# Sequence swaps in a two-helix minibinder against an iclR-type HTH domain

The target is an HTH iclR-type domain-containing protein from unclassified Candidatus Micrarchaeota.

Target sequence: MTHARQKETSRARLTLDSEVLAKLDSGQFTLYDFLSMAFPFSEEKRRDAMRVLESVQKEPKSFKTLRDELGVPKSALFYLLLALSNAGLVEKEAGKSNAYRLSGVFSANLGKMARWWASRLD

Starting design, a 63-residue minibinder: HPLSPEGKAMADIMAKDMVSAFGYDVEEIDDPDGEVTRAAYLGFRLFFARILQRVEEEAAARQ

The predicted pose of the binder on its target:
Amino acid sequence: MTHARQKETSRARLTLDSEVLAKLDSGQFTLYDFLSMAFPFSEEKRRDAMRVLESVQKEPKSFKTLRDELGVPKSALFYLLLALSNAGLVEKEAGKSNAYRLSGVFSANLGKMARWWASRLD
Amino acid sequence: HPLSPEGKAMADIMAKDMVSAFGYDVEEIDDPDGEVTRAAYLGFRLFFARILQRVEEEAAARQ
């Protein structure tokens, strides 16, 4: 294990976290910034996640269509879609379509939590 | 306004839920010494803590 290299990576991450705070304060925080927290050591996974989200934003897409667009192994796409689904960012359409689409679950849950927190302070 | 201790505890819970959502606690992820898990946790904790801090600041301003 290379603890020294990971320590340097963690310090570089903390510097990026200061930039994240500034972006949150200025309203310039992006989906890519969020995905950088989810995939801290893999620009490839961040880019693949962005490509999935941008693609299904246009229209729902099947697993096969997404795999063809991304050109990634089945297992990589499967776990990416599972992670995005668990986070509430995508969902599989009900019924026979077998397509993935954007999910509003993350946004809705975040809003509910913020409102619940505020109500405890009144 | 620093985030309250209760707010910090909530941010910790929310961050751990996101880490779990991305599967860093499952066998398929190669994460020796928990380095990926820790980095993701710290990032999500910062994100959620800032959101909750803003909620607390707004509530304080209305009182």
């Amino acid at each position: 294990m290379t603890h020294a290299r990971q320590k340097e990576t963690s310090r570089a991450r903390l510097t990026l976290d200061s930039e994240v705070l500034a972006k949150l304060d200025s309203g310039q925080f992006t989906l890519y910034d969020f995905l950088s927290m989810a995939f801290p050591f893999s620009e490839e996974k961040r880019r693949d996640a962005m490509r999935v989200l941008e693609s299904v934003q246009k229209e729902p897409k099947s697993f096969k269509t997404l795999r063809d667009e991304l050109g990634v192994p089945k297992s990589a796409l499967f776990y990416l879609l599972l992670a995005l689904s668990n986070a509430g960012l995508v969902e599989k359409e009900a019924g026979k379509s077998n397509a993935y689409r954007l999910s509003g679950v993350f946004s809705a849950n975040l809003g509910k939590m913020a409102r619940w927190w505020a109500s405890r302070l009144d | 306004h620093p985030l309250s201790p209760e707010g910090k505890a909530m941010a910790d819970i929310m961050a751990k839920d996101m880490v779990s959502a991305f599967g860093y606690d499952v066998e398929e992820i190669d994460d020796p010494d928990g380095e990926v898990t820790r980095a993701a946790y710290l990032g999500f904790r910062l994100f959620f803590a800032r959101i909750l801090q803003r909620v607390e600041e707004e509530a304080a301003a209305r009182q």

All structures here are computed models, and every verdict on binding rests on a predicted interface score, not on a measurement.

## 1. K8E, M10L and V36T

The first design makes three swaps in the starting sequence: K8E and M10L on helix 1, and V36T on helix 2. Together they give a better predicted binder, which becomes the running best. Residue 8 has no steady contact with the target as either lysine or glutamate. At position 10, methionine lies against target residues M113, W116 and W117, while leucine keeps M113 and W117 but loses W116. T36 rests on the target's P40 and F41, just as V36 did. The contacts do not explain the gain, and no single swap can be credited with it.

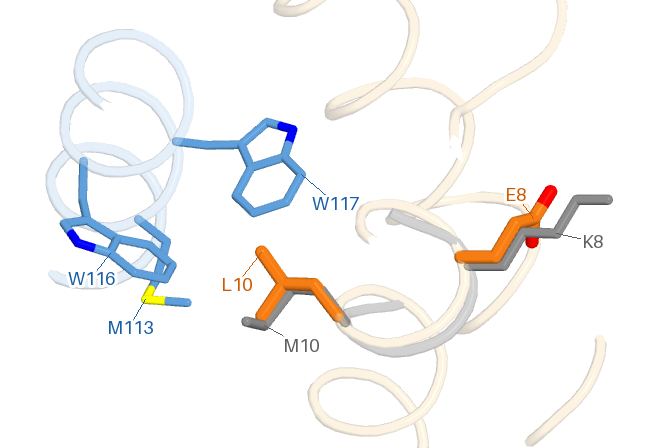
Close-up of M10L and K8E near target residues M113, W116 and W117, with old side chains in gray, new ones in orange and the target in blue. Throughout, dashed lines are the polar contacts of just the one model drawn; the text goes by what most predictions agree on, which may be fewer bonds.

## 2. E6F, M18A and R50Y

This design combines E6F and M18A on helix 1 with R50Y on helix 2. It is a far poorer predicted binder than the running best, which stays in place. In the running best, E6 sits against the target's W117, M18 covers A87 and F106, and R50 lies along L21 and L24 while forming a salt bridge with the target's D25. With all three changed, the model no longer places the binder reliably. Tyrosine has no positive charge to offer D25, which probably contributes, but the swaps were made together and their effects cannot be separated.

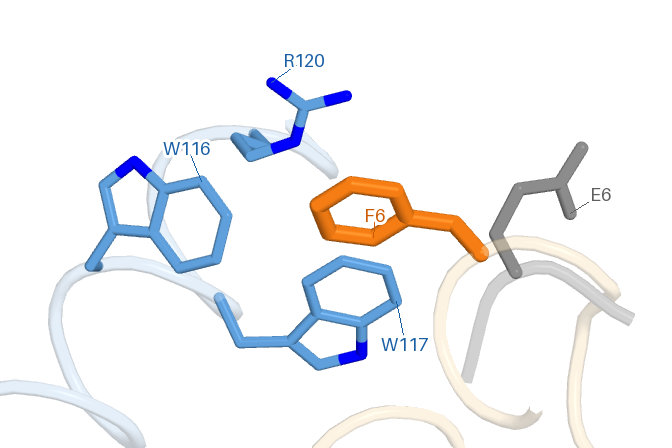
Close-up of E6F, laid onto the earlier design's pose, with target residues W116, W117 and R120.

## 3. L42Q

A single swap on helix 2, L42Q, performs about the same in silico as the running best, so it is not carried forward. L42 rests on the target's R13. Q42 makes only light contact with R13 and D17, and nearby L46 gives up its contact with V20. The near-tie suggests that this position contributes little, and that a polar side chain is tolerated there.

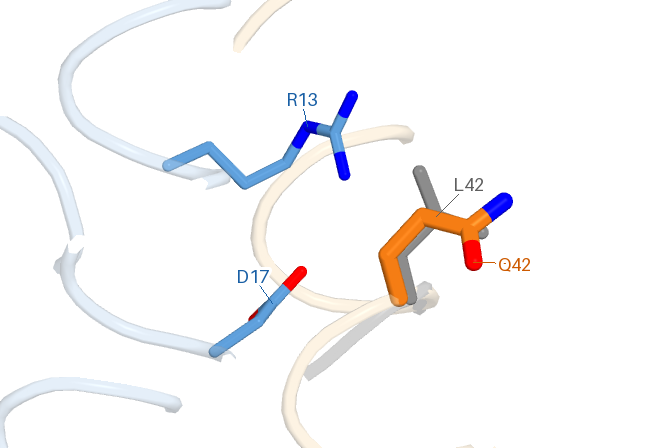
Close-up of L42Q with target residues R13 and D17.

## 4. T36L

Position 36 on helix 2 changes again, this time alone, as T36L. The design underperforms the running best in silico and is set aside. T36 touches both P40 and F41 in a loop of the target, whereas L36 keeps only F41. Elsewhere, L46 loses its contact with V20. Leucine is larger than threonine, and its extra bulk may suit the space beside P40 poorly.

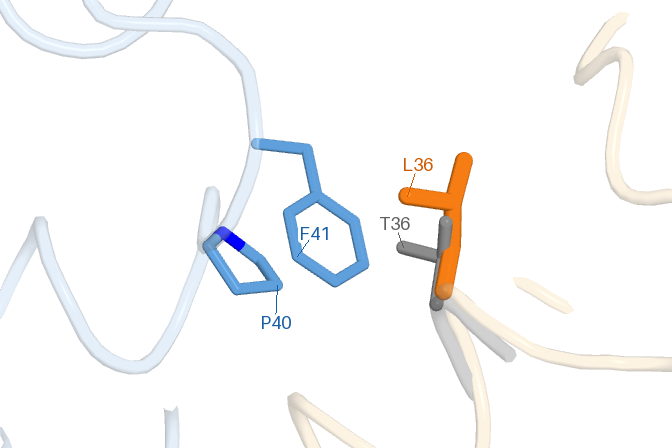
Close-up of T36L with target residues P40 and F41.

## 5. D25N, E35Q and F47I

Three swaps arrive together: D25N in the loop between the binder's helices, and E35Q and F47I on helix 2. The result is far superior by the score and becomes the new running best. The binder's own residue 25 has no steady target contact before or after. E35 forms a salt bridge with the target's R5, which Q35 gives up for a light touch on F41. F47 reaches L24, F29, F34 and M37, while the smaller I47 keeps L24 and F29. The backbone hydrogen bond from the binder's A39 to R13 also disappears. The contact list shrinks, so it does not account for the improvement. One possibility is that isoleucine fills the greasy pocket with less crowding than phenylalanine, but the swap was not tested alone here.

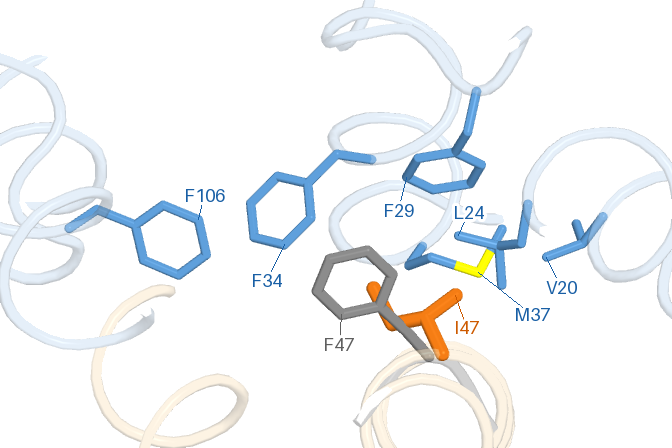
Close-up of F47I with target residues V20, L24, F29, F34, M37 and F106.

## 6. M18N, Q35H and R54Y

This design joins M18N on helix 1 to Q35H and R54Y on helix 2. It is far inferior by the score, and the running best is unchanged. M18 now lies against F34, A87 and F106 of the target, Q35 grazes F41, and R54 pairs its charge with the target's D25. After the swaps the binder has no dependable placement. Asparagine is polar and shorter than methionine, a likely mismatch for the hydrophobic surface at position 18, though the other two swaps may share the blame.

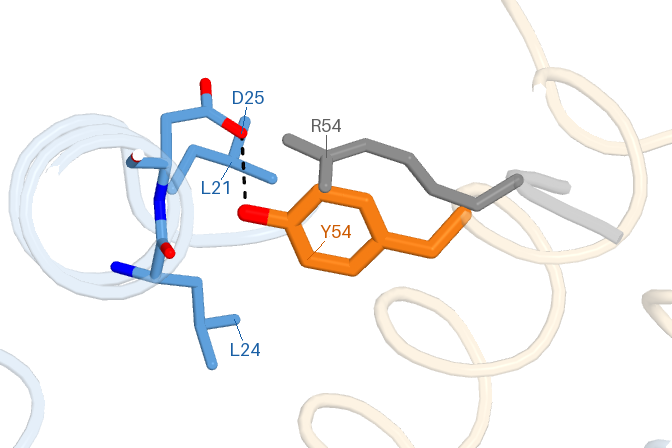
Close-up of R54Y with target residues L21, L24 and D25.

## 7. G43E

Only one residue changes here: G43E, near the middle of helix 2. The design is a far poorer predicted binder, and the running best stands. G43 comes close enough to graze the target's M37, and with glutamate in its place the model loses its settled arrangement. Glycine has no side chain, so the likely problem is the added bulk and charge where the helix runs close to the target. Because the swap was made alone, the loss belongs to it.

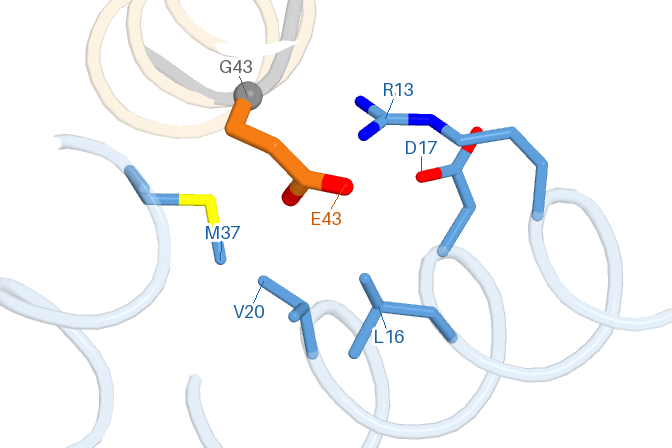
Close-up of G43E, laid onto the earlier design's pose, with target residues R13, L16, D17, V20 and M37.

## 8. M18S, R50Y and L52V

M18S on helix 1 is paired with R50Y and L52V on helix 2. This design greatly underperforms the running best in silico and is not kept. M18 covers F34, A87 and F106, R50 combines contacts to L21 and L24 with its salt bridge to the target's D25, and L52 rests on W117. None of these contacts can be relied on in the new model. Serine, like the alanine and asparagine tried earlier at position 18, is much smaller than methionine and probably leaves that surface poorly filled. In every case, however, other swaps came with it.

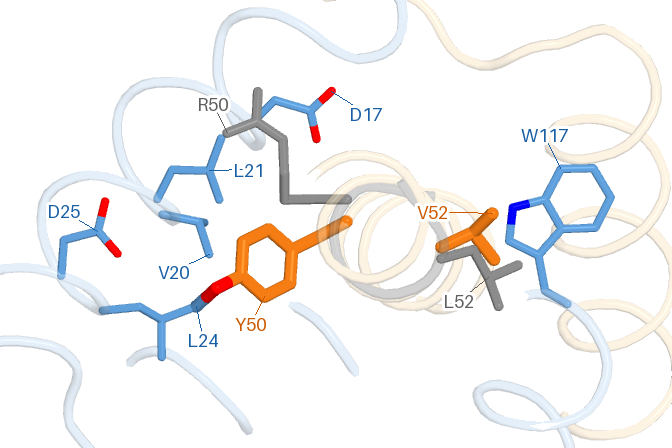
Close-up of R50Y and L52V with target residues D17, V20, L21, L24, D25 and W117.

## 9. L10M

The single swap L10M, on helix 1, restores the residue found in the starting design. It outperforms the running best in silico and replaces it. Both side chains touch M113, W116 and W117, and the only listed gain is elsewhere, where F22 now also reaches F34. Methionine's longer, more flexible chain may settle better against the two tryptophans. The result also suggests that M10L was not what helped the first design, although the surrounding sequence had changed by this point.

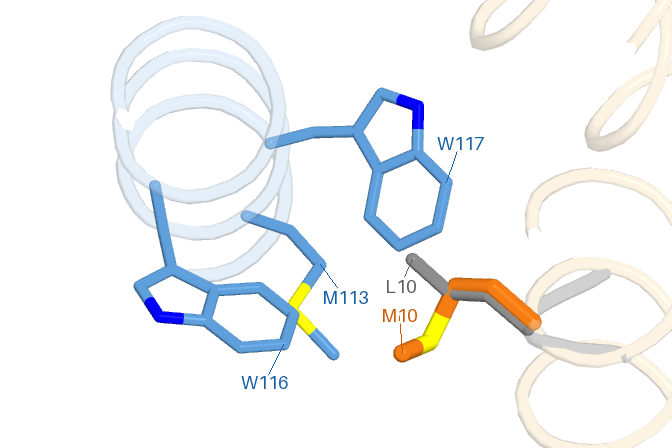
Close-up of L10M with target residues M113, W116 and W117.

## 10. E56W

Near the end of helix 2, E56W is tested alone. By the score it is level with the running best, which therefore stays. E56 hydrogen-bonds to the target's W117 and rests on L121. W56 covers W117, R120 and L121 instead. The backbone of L52 gains a hydrogen bond to W117 and A59 gains A118, but M10 loses W117, and F48 and I51 both lose L110. The local gains may simply be offset by these losses.

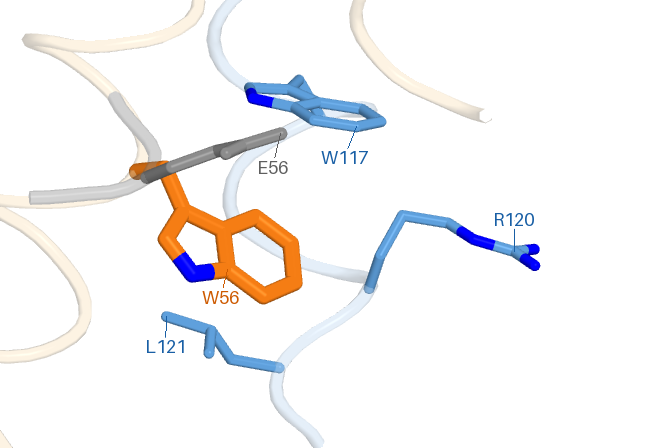
Close-up of E56W with target residues W117, R120 and L121.

## 11. T36V, A40S and I47F

All three swaps lie on helix 2: T36V, A40S and I47F. The design is inferior by the score and is dropped. V36 keeps T36's contacts with P40 and F41. S40 still touches P40, and its side chain adds a hydrogen bond to the backbone of M37. F47 keeps L24, F29 and F34 and adds M37. Against these gains, M18 loses F34 and R54 loses its salt bridge with the target's D25. That lost charge pairing may matter, but the data do not show which swap caused the decline.

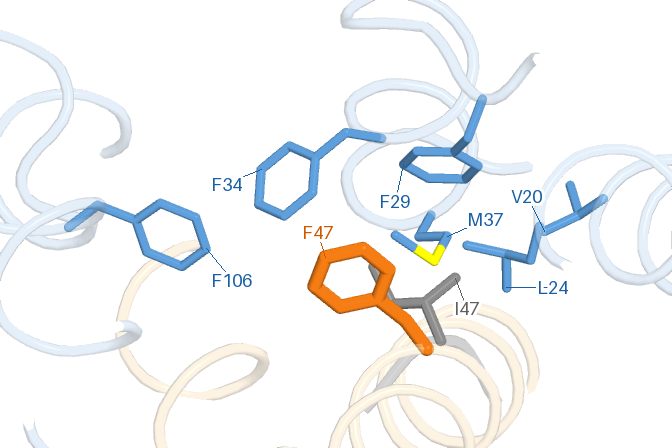
Close-up of I47F with target residues V20, L24, F29, F34, M37 and F106.

## 12. G7K, F22R and F44L

Here G7K and F22R on helix 1 are combined with F44L on helix 2. The design is a far poorer predicted binder, leaving the running best as it was. G7 only brushes W117. F22 is buried among F34, A38, F39, A83 and A87, while F44 sits against F34, M37 and A38. The altered binder has no trustworthy placement. The most likely cause is the charged arginine at position 22, which is badly matched to such a hydrophobic pocket, but the trio was not separated.

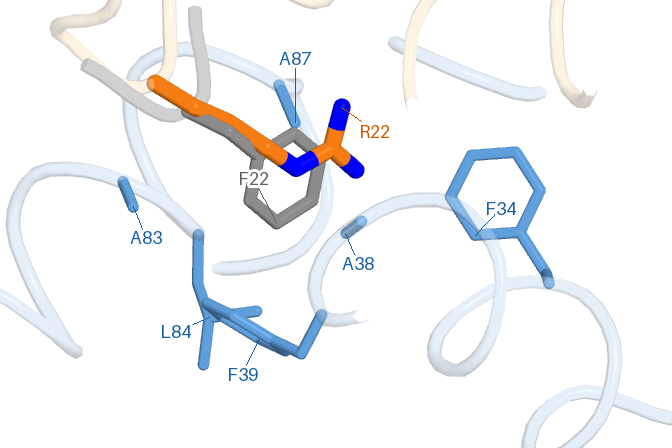
Close-up of F22R, laid onto the earlier design's pose, with target residues F34, A38, F39, A83, L84 and A87.

## 13. R50P, I51M and L52V

Three neighboring residues on helix 2 change at once: R50P, I51M and L52V. By the score this design is far inferior, and it is discarded. R50 contributes its contacts with L21 and L24 and the salt bridge with the target's D25, I51 rests on L110, and L52 rests on W117. The model cannot hold this stretch in a consistent position after the swaps. Proline tends to disrupt helices and also removes the charge, so it is the leading suspect, though not an isolated one.

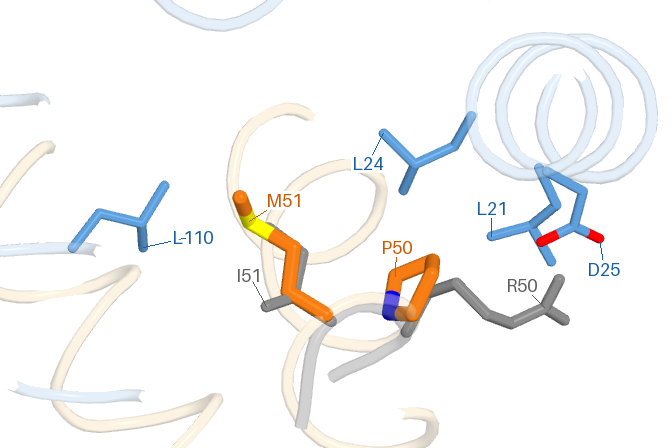
Close-up of R50P and I51M, laid onto the earlier design's pose, with target residues L21, L24, D25 and L110.

## 14. M10F

M10F changes helix 1 at a single position. The design underperforms the running best in silico, so methionine remains. F10 touches the same three target residues as M10: M113, W116 and W117. The contact list therefore does not explain the drop. Phenylalanine's stiffer ring may simply adapt less well to this surface.

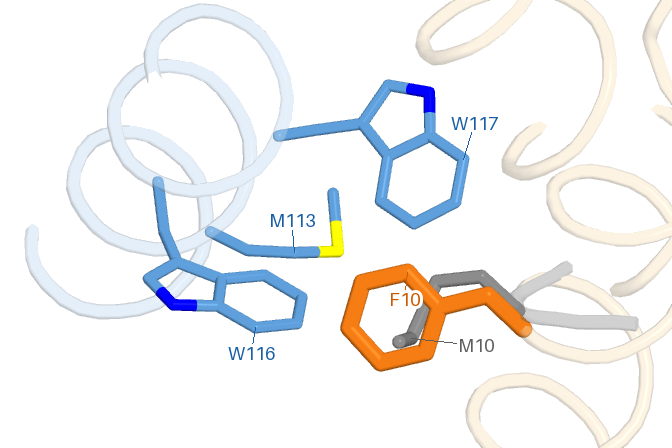
Close-up of M10F with target residues M113, W116 and W117.

## 15. M10K, M14F and L46M

This design places M10K and M14F on helix 1 and L46M on helix 2. It is a far poorer predicted binder and does not advance. K10 keeps W116 but loses M113 and W117. F14 still meets M113, and M46 still covers D17, V20 and L21. The visible damage is thus at position 10, where a charged lysine probably suits the hydrophobic surface less well than methionine. The other two swaps cannot be cleared.

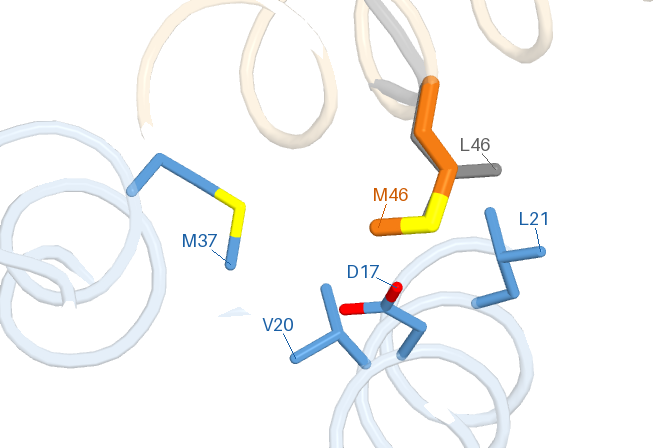
Close-up of L46M with target residues D17, V20, L21 and M37.

## 16. F44M, R50K and V55L

F44M, R50K and V55L are all on helix 2. Together they are far inferior by the score, and the running best holds. F44 lies against F34, M37 and A38, R50 touches L21 and L24 and pairs with the target's D25, and V55 meets A114, W117 and A118. The new model offers no reliable position for any of the three replacements. Lysine keeps the positive charge at position 50, so loss of charge cannot be the reason here. Losing the aromatic ring at position 44 is one plausible cause.

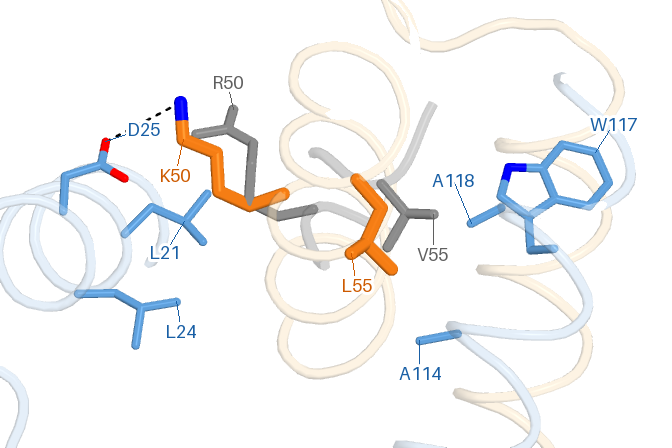
Close-up of R50K and V55L with target residues L21, L24, D25, A114, W117 and A118.

## 17. M10Q, M14W and Q35L

M10Q and M14W alter helix 1, and Q35L alters helix 2. The design is a poorer predicted binder than the running best and is not adopted. Q10 keeps W116 and W117 but loses M113, W14 still rests on M113, and L35 makes only light contact with R5 and F41. R54 also loses its salt bridge with the target's D25. Polar glutamine is probably a weaker match for the greasy patch at position 10, but the combined test leaves this open.

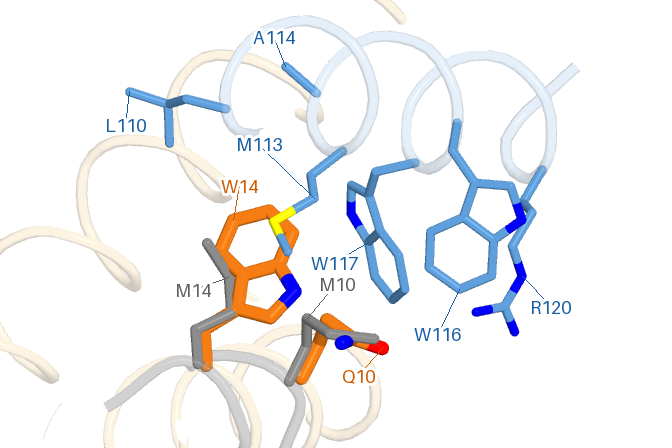
Close-up of M10Q and M14W with target residues L110, M113, A114, W116, W117 and R120.

## 18. H1M, I13R and I47F

The swaps are H1M at the start of the chain, I13R on helix 1 and I47F on helix 2. This design is inferior by the score, and the running best is retained. Residues 1 and 13 have no steady target contact before or after. F47 keeps L24, F29 and F34 and adds M37 and L110, so more contacts again fail to bring a better prediction. The larger ring may crowd the pocket, although the two other swaps were made alongside it.

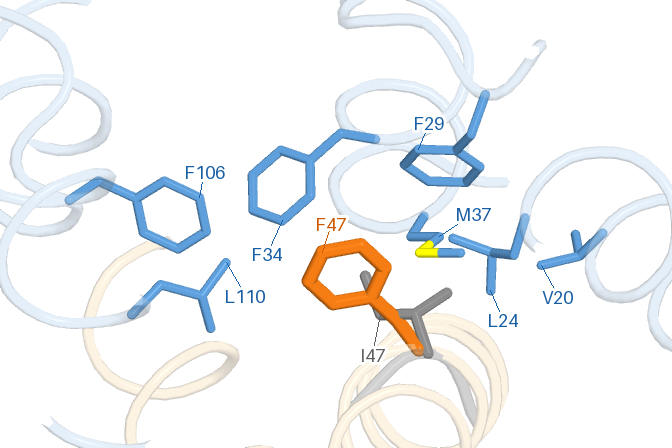
Close-up of I47F with target residues V20, L24, F29, F34, M37, F106 and L110.

The overall best is the design from section 9, far superior to the starting design by the score. It differs from the start by K8E, D25N, E35Q, V36T and F47I.

Final design: HPLSPEGEAMADIMAKDMVSAFGYNVEEIDDPDGQTTRAAYLGFRLIFARILQRVEEEAAARQ

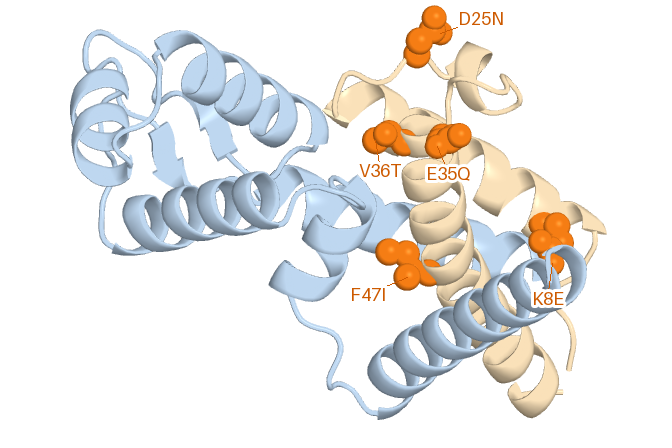
The whole final complex, with the target in pale blue, the binder in pale orange and the side chains that differ from the start as orange spheres.

## What this target wants from a binder

The predictions favor a hydrophobic core flanked by charge. On helix 1, position 10 calls for methionine against M113, W116 and W117: leucine and phenylalanine each scored worse in single-swap comparisons, and lysine and glutamine appeared only in losing combinations. Position 18 seems to need methionine's bulk, and F22 and F44 seem to need their aromatic rings, though all the evidence at these three positions comes from combined swaps.

On helix 2, isoleucine looks preferable to phenylalanine at position 47. It arrived in a winning trio, and both returns to phenylalanine lost, but it was never tested alone. Threonine suits position 36 better than leucine, and probably better than valine. G43 should stay small.

Arginine at position 50 is the safest choice for pairing with the target's D25, since tyrosine, proline and even lysine appeared only in designs that failed badly. R54 probably supports the same pairing. Positions 42 and 56 are more forgiving, as L42Q and E56W changed little.

What to avoid is polar or charged groups in the hydrophobic pockets, bulk at G43 and proline within helix 2. Nor should contacts simply be counted: the largest predicted gain came with fewer of them.